# An antibody against the acidic face of a cupin protein

Picture a tyrosine in a surface loop, with a tryptophan nearby and a run of glutamates and an aspartate to one side. This is our site, on a cupin domain-containing protein from Actinomycetes, and the binder is an antibody Fv. All the structures and binding outcomes we discuss come from computation, with none measured at the bench.

The target sequence, which may be just one domain of the protein: MSMSTVYFSPGARTYWHRHELGQLLTITSGEGLVVSRDGAIARVRAGDMVWTSPGEEHWHGACSDTFLVHNSATIGATEWLEEVDGEDYERASLRQQG

The starting antibody: VH: QVQLVQSGAEVKKPGSSVKVSCKASGGTFKLLKLSWVRQAPGQGLEWMGWIRPYSGKTNYAQKFQGRVIITADESSNTAYMELNSLKSEDTAVYYCAKRRIPSGWGIYNDKDYLLDIWGQGTMVTVSS VL: DIVLTQTPLSLPVSLGDQASISCRSSQSLLDSGGNNYLHWYLQKPGQSPKLLIYKASNRASGVPDRFSGSGSGTDFTLKISRVEAEDLGVYFCSQTWQTPPLTFGAGTKLELK

Structure prediction before any mutation:
């Protein structure tokens, strides 16, 4: 198991990726998005925790107008996939405004 | 470390087409975003477009829309730039360059479009 | 479209001189997080461009500390505290605030007197 603190500037996000045995995100500051390949979108803020299941393809990052800081507890290897399009990122941000 | 190696120099007549190749090695091709930038002799840098090899998605500068075709072949880790209807003002060195891949968690911003690794350039001369 | 204006276009120097190159943007390149999306490249004679400075003031890997970038919003400066022979070439500023397209300044040629 590896643990890290990760900082995202506004609009920054990861590539699509998956973790062999899962990942726990603990949001310590700011606001962000966690998006799965199956279409689930979660807007997250300080105090939230998000579990991504083994093999689940997802990305996460800051909202367009705020930073995000989270701790990661990652279990197993990480496989990086393709980048998240600006259009797809913007679409995910708009869906969570309401 | 990613390396970009381009095809050799070409001499073309006006009205013809050129297709320049850019072979990537030393990295993960599907994570790349590759730009084509040209430089006429004694002139500045002019961005032509980019491609994401994984999806094949492209974006072209307005000046080249309709004349440029950028493609990628994942099986050979090679991107291509084809420029049609060549004119003498298309005489230039053509570079491929990759977007800087952020370290750490693969974190990036749309505005982080820095070109950190460049191919050696391909001179294309268009003359009658 | 964002226009980048570099001055001077040619900068003759002697080795050991301090050099200063300016880049002005037609609109602000500063985001709400305090980042300026203005970058500098150096193209040495016969070579491909290389990234030198990113986000106004950050040196790329392997770039000596005699290079420094400064400025914010619309006005940016690249300084070389003590010019060496390997610093000669053309310096380009570039913006990534509004991409696509990627755009570049016209370049500043740093050359010996």
């Amino acid at each position: 198991m590896s643990m890290s603190t990760v900082y995202f500037s506004p609009g920054a996000r990861t590539y699509w990726h998956r973790h062999e045995l899962g990942q726990l995100l603990t949001i310590t500051s700011g606001e962000g998005l966690v998006v799965s390949r199956d279409g689930a979108i979660a807007r997250v803020r300080a105090g939230d925790m998000v579990w991504t299941s083994p093999g689940e393809e997802h990305w996460h990052g800051a909202c367009s107008d705020t930073f995000l800081v989270h701790n990661s507890a990652t279990i197993g290897a990480t496989e990086w996939l393709e980048e998240v399009d600006g259009e797809d990122y913007e679409r995910a941000s708009l869906r969570q405004q309401g | 470390q990613v390396q970009l190696v381009q095809s050799g120099a070409e001499v073309k007549k006006p009205g013809s087409s050129v297709k320049v190749s850019c072979k990537a090695s030393g990295g993960t091709f599907k994570l790349l975003k590759l730009s084509w930038v040209r430089q006429a002799p004694g002139q500045g840098l002019e961005w032509m477009g980019w491609i994401r090899p994984y999806s094949g998605k492209t974006n072209y500068a307005q000046k080249f829309q309709g004349r440029v075709i950028i493609t990628a072949d994942e099986s050979s880790n090679t991107a291509y730039m084809e420029l049609n209807s060549l004119k003498s003002e298309d005489t230039a060195v053509y570079y491929c360059a990759k977007r800087r891949i952020p370290s750490g968690w693969g974190i990036y911003n749309d505005k982080d479009y820095l070109l950190d690794i460049w191919g050696q350039g391909t001179m294309v001369t268009v003359s009658s | 479209d964002i226009v980048l204006t570099q001055t001077p276009l040619s900068l003759p120097v002697s080795l050991g001189d301090q050099a200063s190159i300016s880049c002005r943007s037609s609109q602000s390149l500063l985001d709400s997080g305090g980042n300026n999306y203005l970058h500098w490249y150096l193209q040495k004679p016969g070579q491909s461009p290389k990234l030198l400075i990113y986000k106004a003031s950050n040196r790329a890997s392997g770039v000596p500390d005699r290079f420094s970038g400064s400025g914010s919003g619309t006005d940016f400066t690249l300084k070389i505290s003590r010019v060496e022979a390997e610093d000669l070439g053309v310096y380009f500023c570039s913006q990534t605030w509004q991409t696509p397209p990627l755009t570049f300044g016209a370049g500043t040629k740093l050359e010996l007197k």

Antibody residues carry H: for the heavy chain or L: for the light chain, numbered sequentially along each. Target residues have no prefix. Every variant is built from and compared with the parent, meaning the best design so far.

In the starting model, the heavy chain makes the interface. CDR-H3 lies along the target loop from Arg13 to Tyr15, while CDR-H1 and CDR-H2 face the acidic stretch around Glu79, Glu82, Glu83 and Asp85.

## The Arg13 loop and the light chain

H:Arg52→Phe + H:Tyr108→Phe is predicted to be tolerated, with no clear change. At H:52, phenylalanine still rests on Glu83 but gives up the salt bridge to Asp85. At H:108, the ring keeps its packing and its backbone hydrogen bond with Arg13, while losing another bond to Arg13 and one to the Val84 backbone. Those polar contacts seem dispensable, unless the swaps offset each other. We keep the parent.

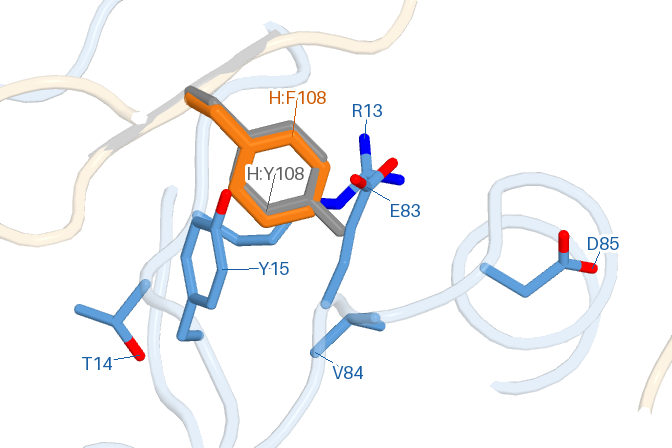
H:Tyr108→Phe beside Arg13, Tyr15 and Val84, with the old side chain gray, the new one orange and target residues blue. These views use one predicted model apiece and draw its polar contacts as dashes; the description keeps to bonds found in a majority of the models.

With H:Asp110→Ile + L:Ser32→Asp, predicted affinity falls. In the parent, H:Asp110 forms a salt bridge with Arg13, and L:Ser32 only grazes Pro10. The variant cannot be placed reliably on the target. Removing the charge pair could be responsible, but so could bringing another acid toward an acidic site.

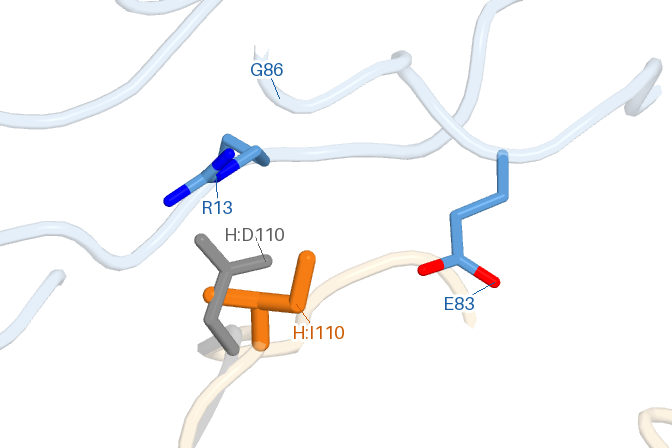
H:Asp110→Ile near Arg13, Glu83 and Gly86.

L:Trp97→Tyr leaves predicted affinity about level. Neither ring in this CDR-L3 position holds a lasting contact with the target, which probably explains the indifference. Elsewhere, H:Arg99 gains a hydrogen bond to Tyr15 and H:Lys57 loses a salt bridge with Glu87. The parent stays.

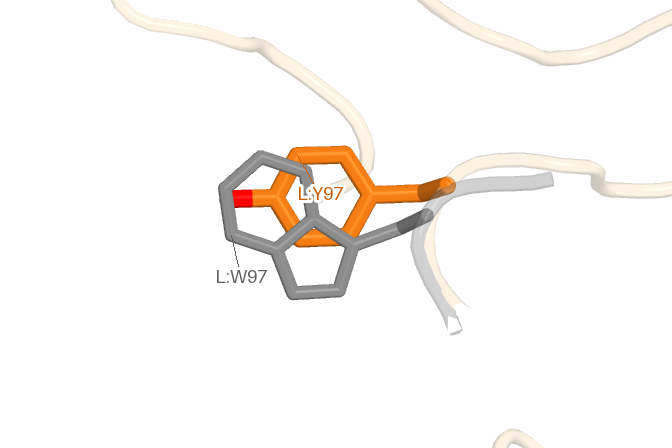
L:Trp97→Tyr, with no target residue close enough to be drawn.

## Around Glu82 and Glu83

H:Arg52→Leu is predicted to be advantageous. Arginine lies against Glu83 and Asp85 and pairs with the latter's charge. Leucine abandons Asp85 and packs on Glu82 and Glu83, while H:Lys33 also settles against Glu83. Remember that a glutamate has a hydrocarbon stem beneath its charge. Covering those stems seems to be worth more here than the salt bridge, and this variant becomes the parent.

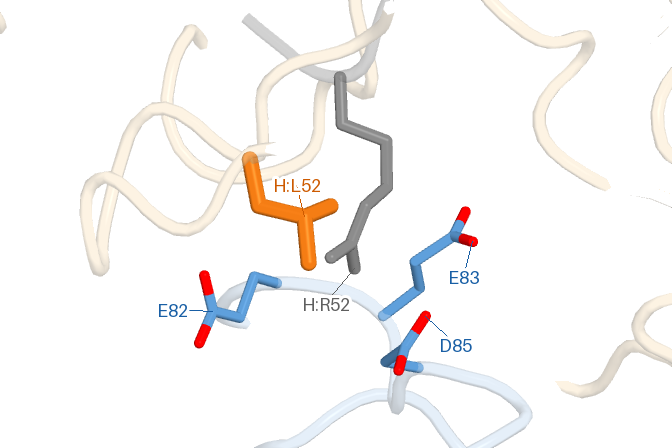
H:Arg52→Leu with Glu82, Glu83 and Asp85.

For H:Arg99→Asp, the result is a predicted loss. The arginine packs on Glu83 and forms a salt bridge with it, whereas aspartate puts a negative charge beside that same carboxylate. Attraction turning into repulsion is the likely cause.

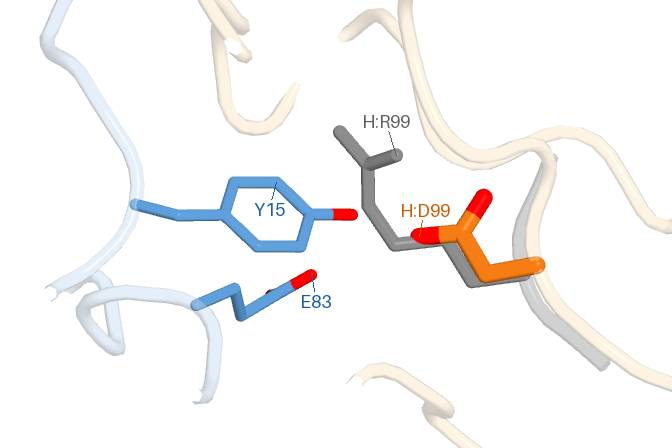
H:Arg99→Asp with Tyr15 and Glu83.

H:Lys33→Gln + H:Tyr108→Arg is predicted to be severely damaging. The parent's H:Lys33 makes a salt bridge with Glu83, and its H:Tyr108 spans Arg13, Thr14, Tyr15 and Glu83. The variant yields no trustworthy pose. Glutamine lacks the charge, and arginine replaces a ring with a cation close to Arg13, so either swap could be at fault.

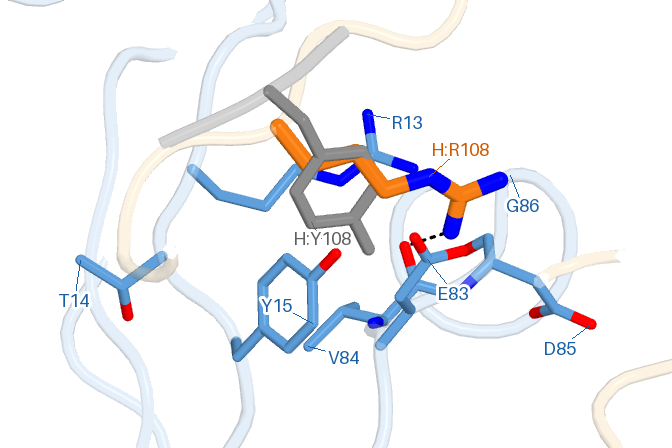
H:Tyr108→Arg among Arg13, Tyr15, Glu83 and Val84.

Predicted affinity drops with H:Lys33→Arg + H:Pro102→Gly. Arginine preserves both the packing and the salt bridge with Glu83. Glycine, however, loses the proline's contact with Tyr15 and may loosen CDR-H3. That makes glycine the likelier culprit, though the pair does not isolate it.

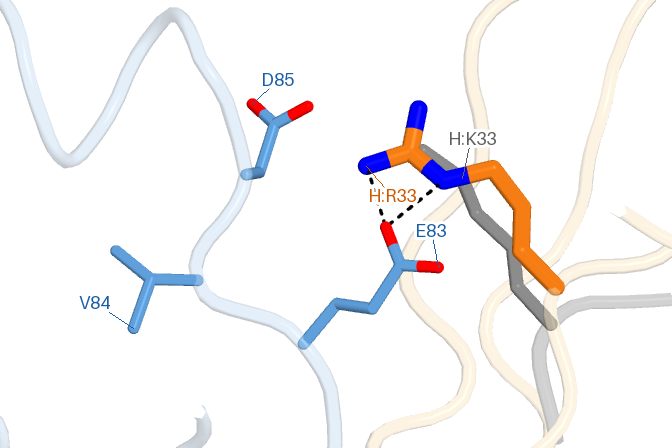
H:Lys33→Arg beside Glu83, Val84 and Asp85.

H:Leu52→Asn + H:Tyr108→Trp brings a large predicted loss. No dependable pose emerges, so we can only reason from the parent. Asparagine puts a polar amide where leucine covers Glu82 and Glu83, and tryptophan may be too bulky for the tyrosine's place between Arg13 and Glu83.

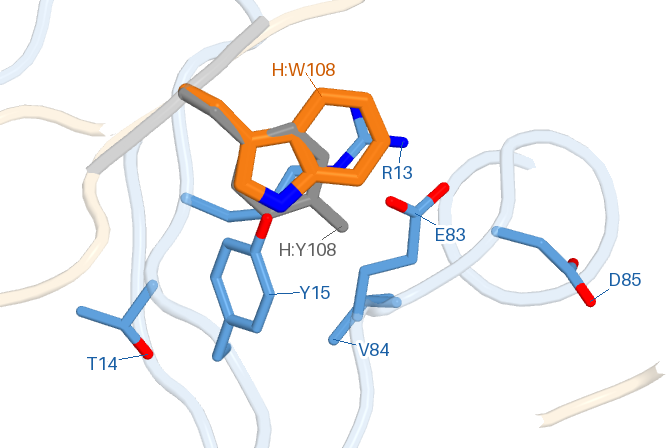
H:Tyr108→Trp with Arg13, Tyr15, Glu83 and Val84.

H:Lys30→Arg + H:Leu52→Gly is predicted to be damaging. Arginine keeps the salt bridge with Glu79 and the contact with Leu81, though it no longer packs on Glu79. Glycine has no side chain to lay over Glu82 and Glu83. The missing leucine is a plausible cause, but the swaps cannot be separated.

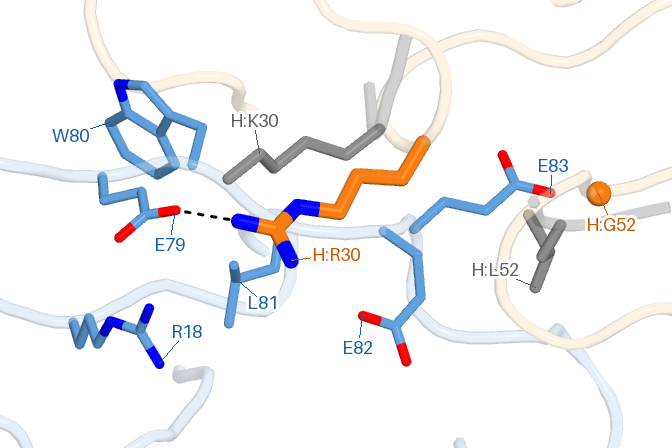
H:Lys30→Arg + H:Leu52→Gly with Arg18, Glu79, Leu81, Glu82 and Glu83.

When we make H:Tyr54→Asp, predicted affinity falls. The tyrosine hydrogen-bonds to Glu57 and packs on Glu57, Leu81 and Glu82. Aspartate reaches only Glu82, where like charges meet, and H:Trp105 also loses touch with Trp80. Both lost coverage and repulsion probably contribute.

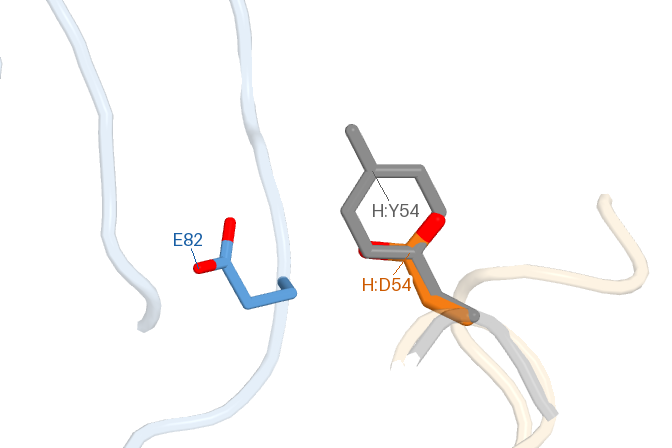
H:Tyr54→Asp beside Glu82, with the old binder laid onto the new pose.

## The Tyr15 and Trp80 patch

H:Leu52→Ile + H:Ile101→Trp gives a predicted loss. Isoleucine packs on the same glutamates as leucine, and at H:101 tryptophan turns a faint touch on Tyr15 into real packing. H:Lys30 does slip off Leu81, but the contacts offer no clear explanation.

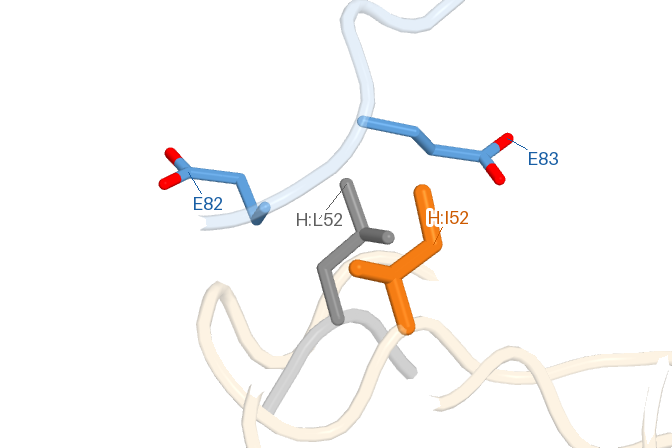
H:Leu52→Ile with Glu82 and Glu83.

With H:Arg100→Pro + H:Gly106→Leu, predicted affinity rises. H:Leu106 retains the glycine's backbone hydrogen bond with Tyr15 and adds packing on Tyr15 and Trp80. H:Pro100 just brushes Tyr15, replacing an arginine with no stable target contact. Leucine may help by covering aromatic surface, and proline by stiffening the loop. Both go into the new parent.

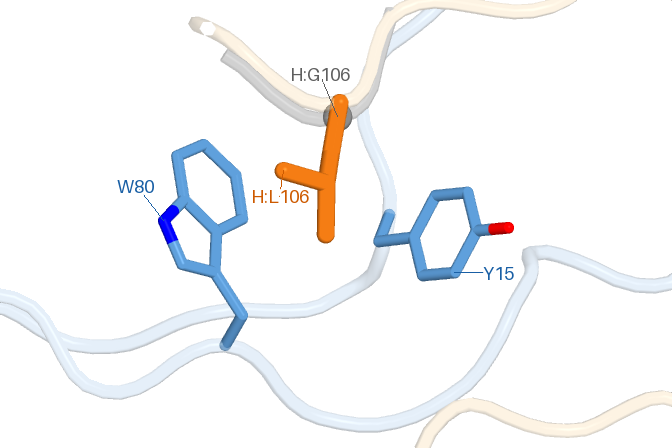
H:Gly106→Leu against Tyr15 and Trp80.

H:Leu31→Pro + H:Ile107→His earns a predicted gain. Proline keeps the contact with Tyr15, releases Trp80 and Leu81, and adds a backbone hydrogen bond with Glu83. Where isoleucine touches Phe8, histidine packs on Arg13 and Tyr15 and bonds to the Arg13 backbone, a role seen earlier for H:Tyr108. Meanwhile H:Leu106 loses its backbone bond to Tyr15.

It looks as though CDR-H3 slides along the target by about one residue. H:Tyr54 also gains hydrogen bonds to Arg18 and Glu57, and H:Lys33 a salt bridge with Asp85. Credit for this rearrangement belongs to the pair, and both swaps are carried forward.

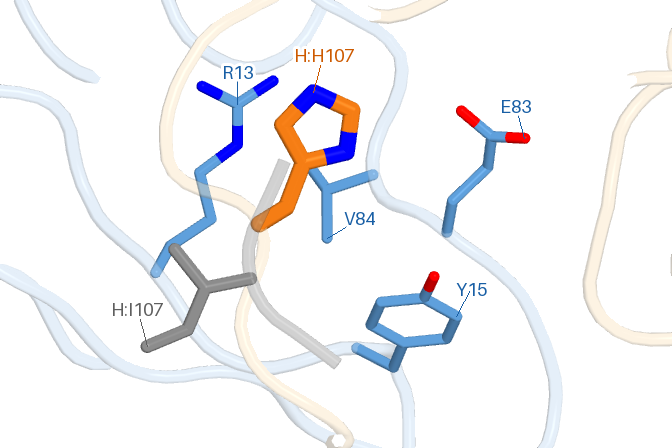
H:Ile107→His with Arg13, Tyr15, Glu83 and Val84, the old binder laid onto the new pose.

## CDR-H2 and the tip of CDR-H3

H:Trp50→Lys is predicted to be very damaging. Tryptophan packs on Asp85, and lysine forms a salt bridge with it instead, while H:Lys33 loses its own bridge to that residue. Such an exchange hardly explains so large an effect. Perhaps the big ring also supports the surrounding antibody loops.

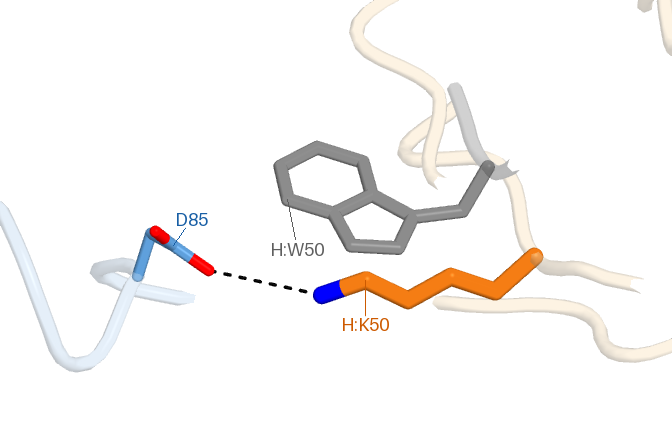
H:Trp50→Lys beside Asp85.

Predicted affinity falls steeply with H:Ser55→Gly. The serine hydrogen-bonds to Glu82, both by its side chain and through the backbone, and glycine holds no lasting contact. H:Lys57 picks up a salt bridge with Asp85, evidently without making up the difference. The small hydroxyl appears to be an important anchor.

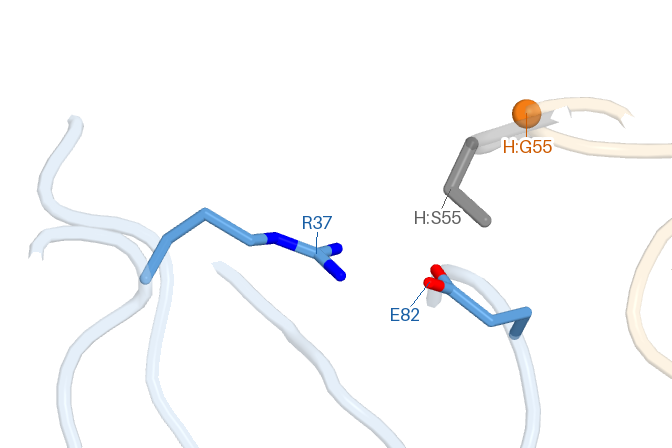
H:Ser55→Gly near Arg37 and Glu82.

H:Leu106→Arg leads to a predicted loss. In the current parent, this leucine sits on Phe8 and Thr14. Arginine keeps Phe8 and reaches the Tyr7 backbone with a hydrogen bond, but leaves Thr14, and H:Arg99 loses its salt bridge with Glu83. A compact nonpolar side chain seems to suit this uncharged spot better.

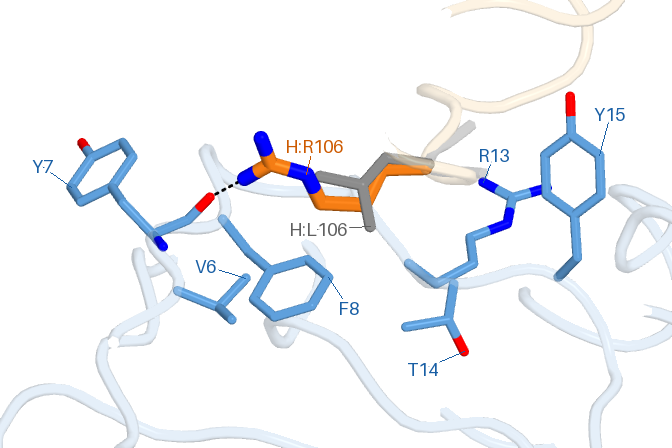
H:Leu106→Arg with Tyr7, Phe8 and Thr14.

H:Pro53→Ala is predicted to be advantageous. Neither residue has a steady target contact, so the effect is presumably indirect, perhaps through a more pliable CDR-H2. H:Lys30 gains packing on Glu79 and H:Lys57 a salt bridge with Asp85. However, H:Lys33 and H:Trp50 let go of Asp85, H:Ser55 loses its backbone bond to Glu82, and H:Asp110 approaches the like charge of Glu83. These mixed changes do not settle the reason, but the variant becomes the parent.

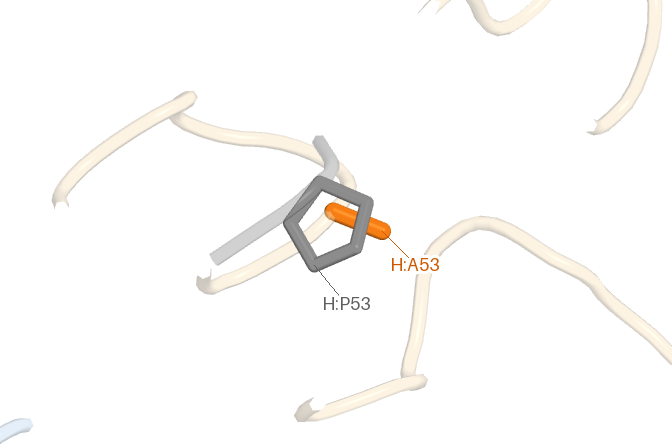
H:Pro53→Ala, with no target residue near enough to be drawn.

For H:Ser55→Asn, we see a large predicted loss. Serine packs on Glu82 and hydrogen-bonds to it, whereas asparagine scarcely reaches it, and the neighboring H:Tyr54 loses its bond to Arg18. Taken with the glycine variant, this suggests that the position needs a hydrogen-bond donor with serine's particular size and geometry.

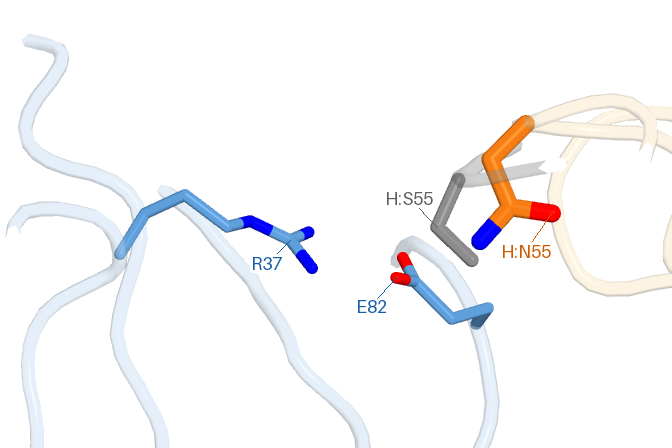
H:Ser55→Asn near Arg37 and Glu82.

## The whole interface

The best design carries H:Leu31→Pro + H:Arg52→Leu + H:Pro53→Ala + H:Arg100→Pro + H:Gly106→Leu + H:Ile107→His, with the light chain unchanged. Its predicted affinity is far above that of the starting antibody, and its interface is modelled with confidence.

Its sequence: VH: QVQLVQSGAEVKKPGSSVKVSCKASGGTFKPLKLSWVRQAPGQGLEWMGWILAYSGKTNYAQKFQGRVIITADESSNTAYMELNSLKSEDTAVYYCAKRPIPSGWLHYNDKDYLLDIWGQGTMVTVSS VL: DIVLTQTPLSLPVSLGDQASISCRSSQSLLDSGGNNYLHWYLQKPGQSPKLLIYKASNRASGVPDRFSGSGSGTDFTLKISRVEAEDLGVYFCSQTWQTPPLTFGAGTKLELK

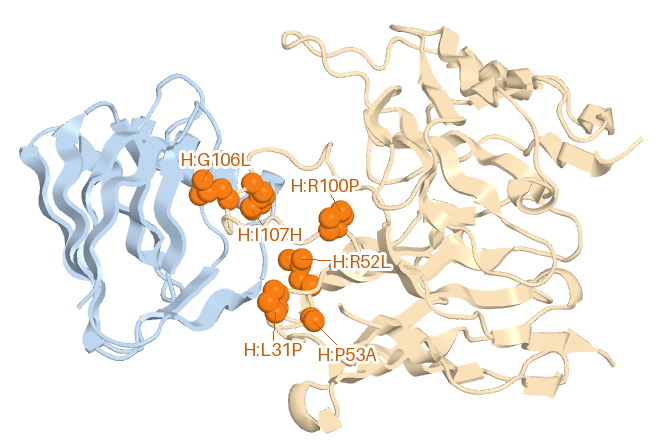
The whole final complex, with the target pale blue, the binder pale orange and side chains that differ from the start as orange spheres.

So what does this target want? On the acidic stretch, the predictions favor positive charges at particular places: H:Lys33 and H:Arg99 at Glu83, H:Lys30 at Glu79, and H:Lys57 at Asp85 and Asp88. Of these, only H:Arg99 is tested alone. They also favor neutral side chains around Glu82, with leucine at H:52 covering the glutamate stems, tyrosine at H:54 reaching Arg18 and Glu57, and serine at H:55 supplying a hydrogen bond. Behind them, tryptophan is preferred to lysine at H:50, and alanine to proline at H:53.

Around Tyr15, the favored design offers rings and nonpolar side chains. H:Pro31, H:Ile101, H:Pro102 and H:Trp105 pack on the tyrosine, and H:Leu106 covers Phe8 and Thr14. H:His107 lies between Arg13 and Glu83, and backbone hydrogen bonds from H:Trp105 and H:His107 fasten CDR-H3 to the target loop.

The predictions argue against acids facing Glu82 or Glu83, against glycine or asparagine at H:55, and against adding positive charge simply because the target is acidic. At H:50 and H:106, well-packed neutral residues are predicted to serve better than the cations tried.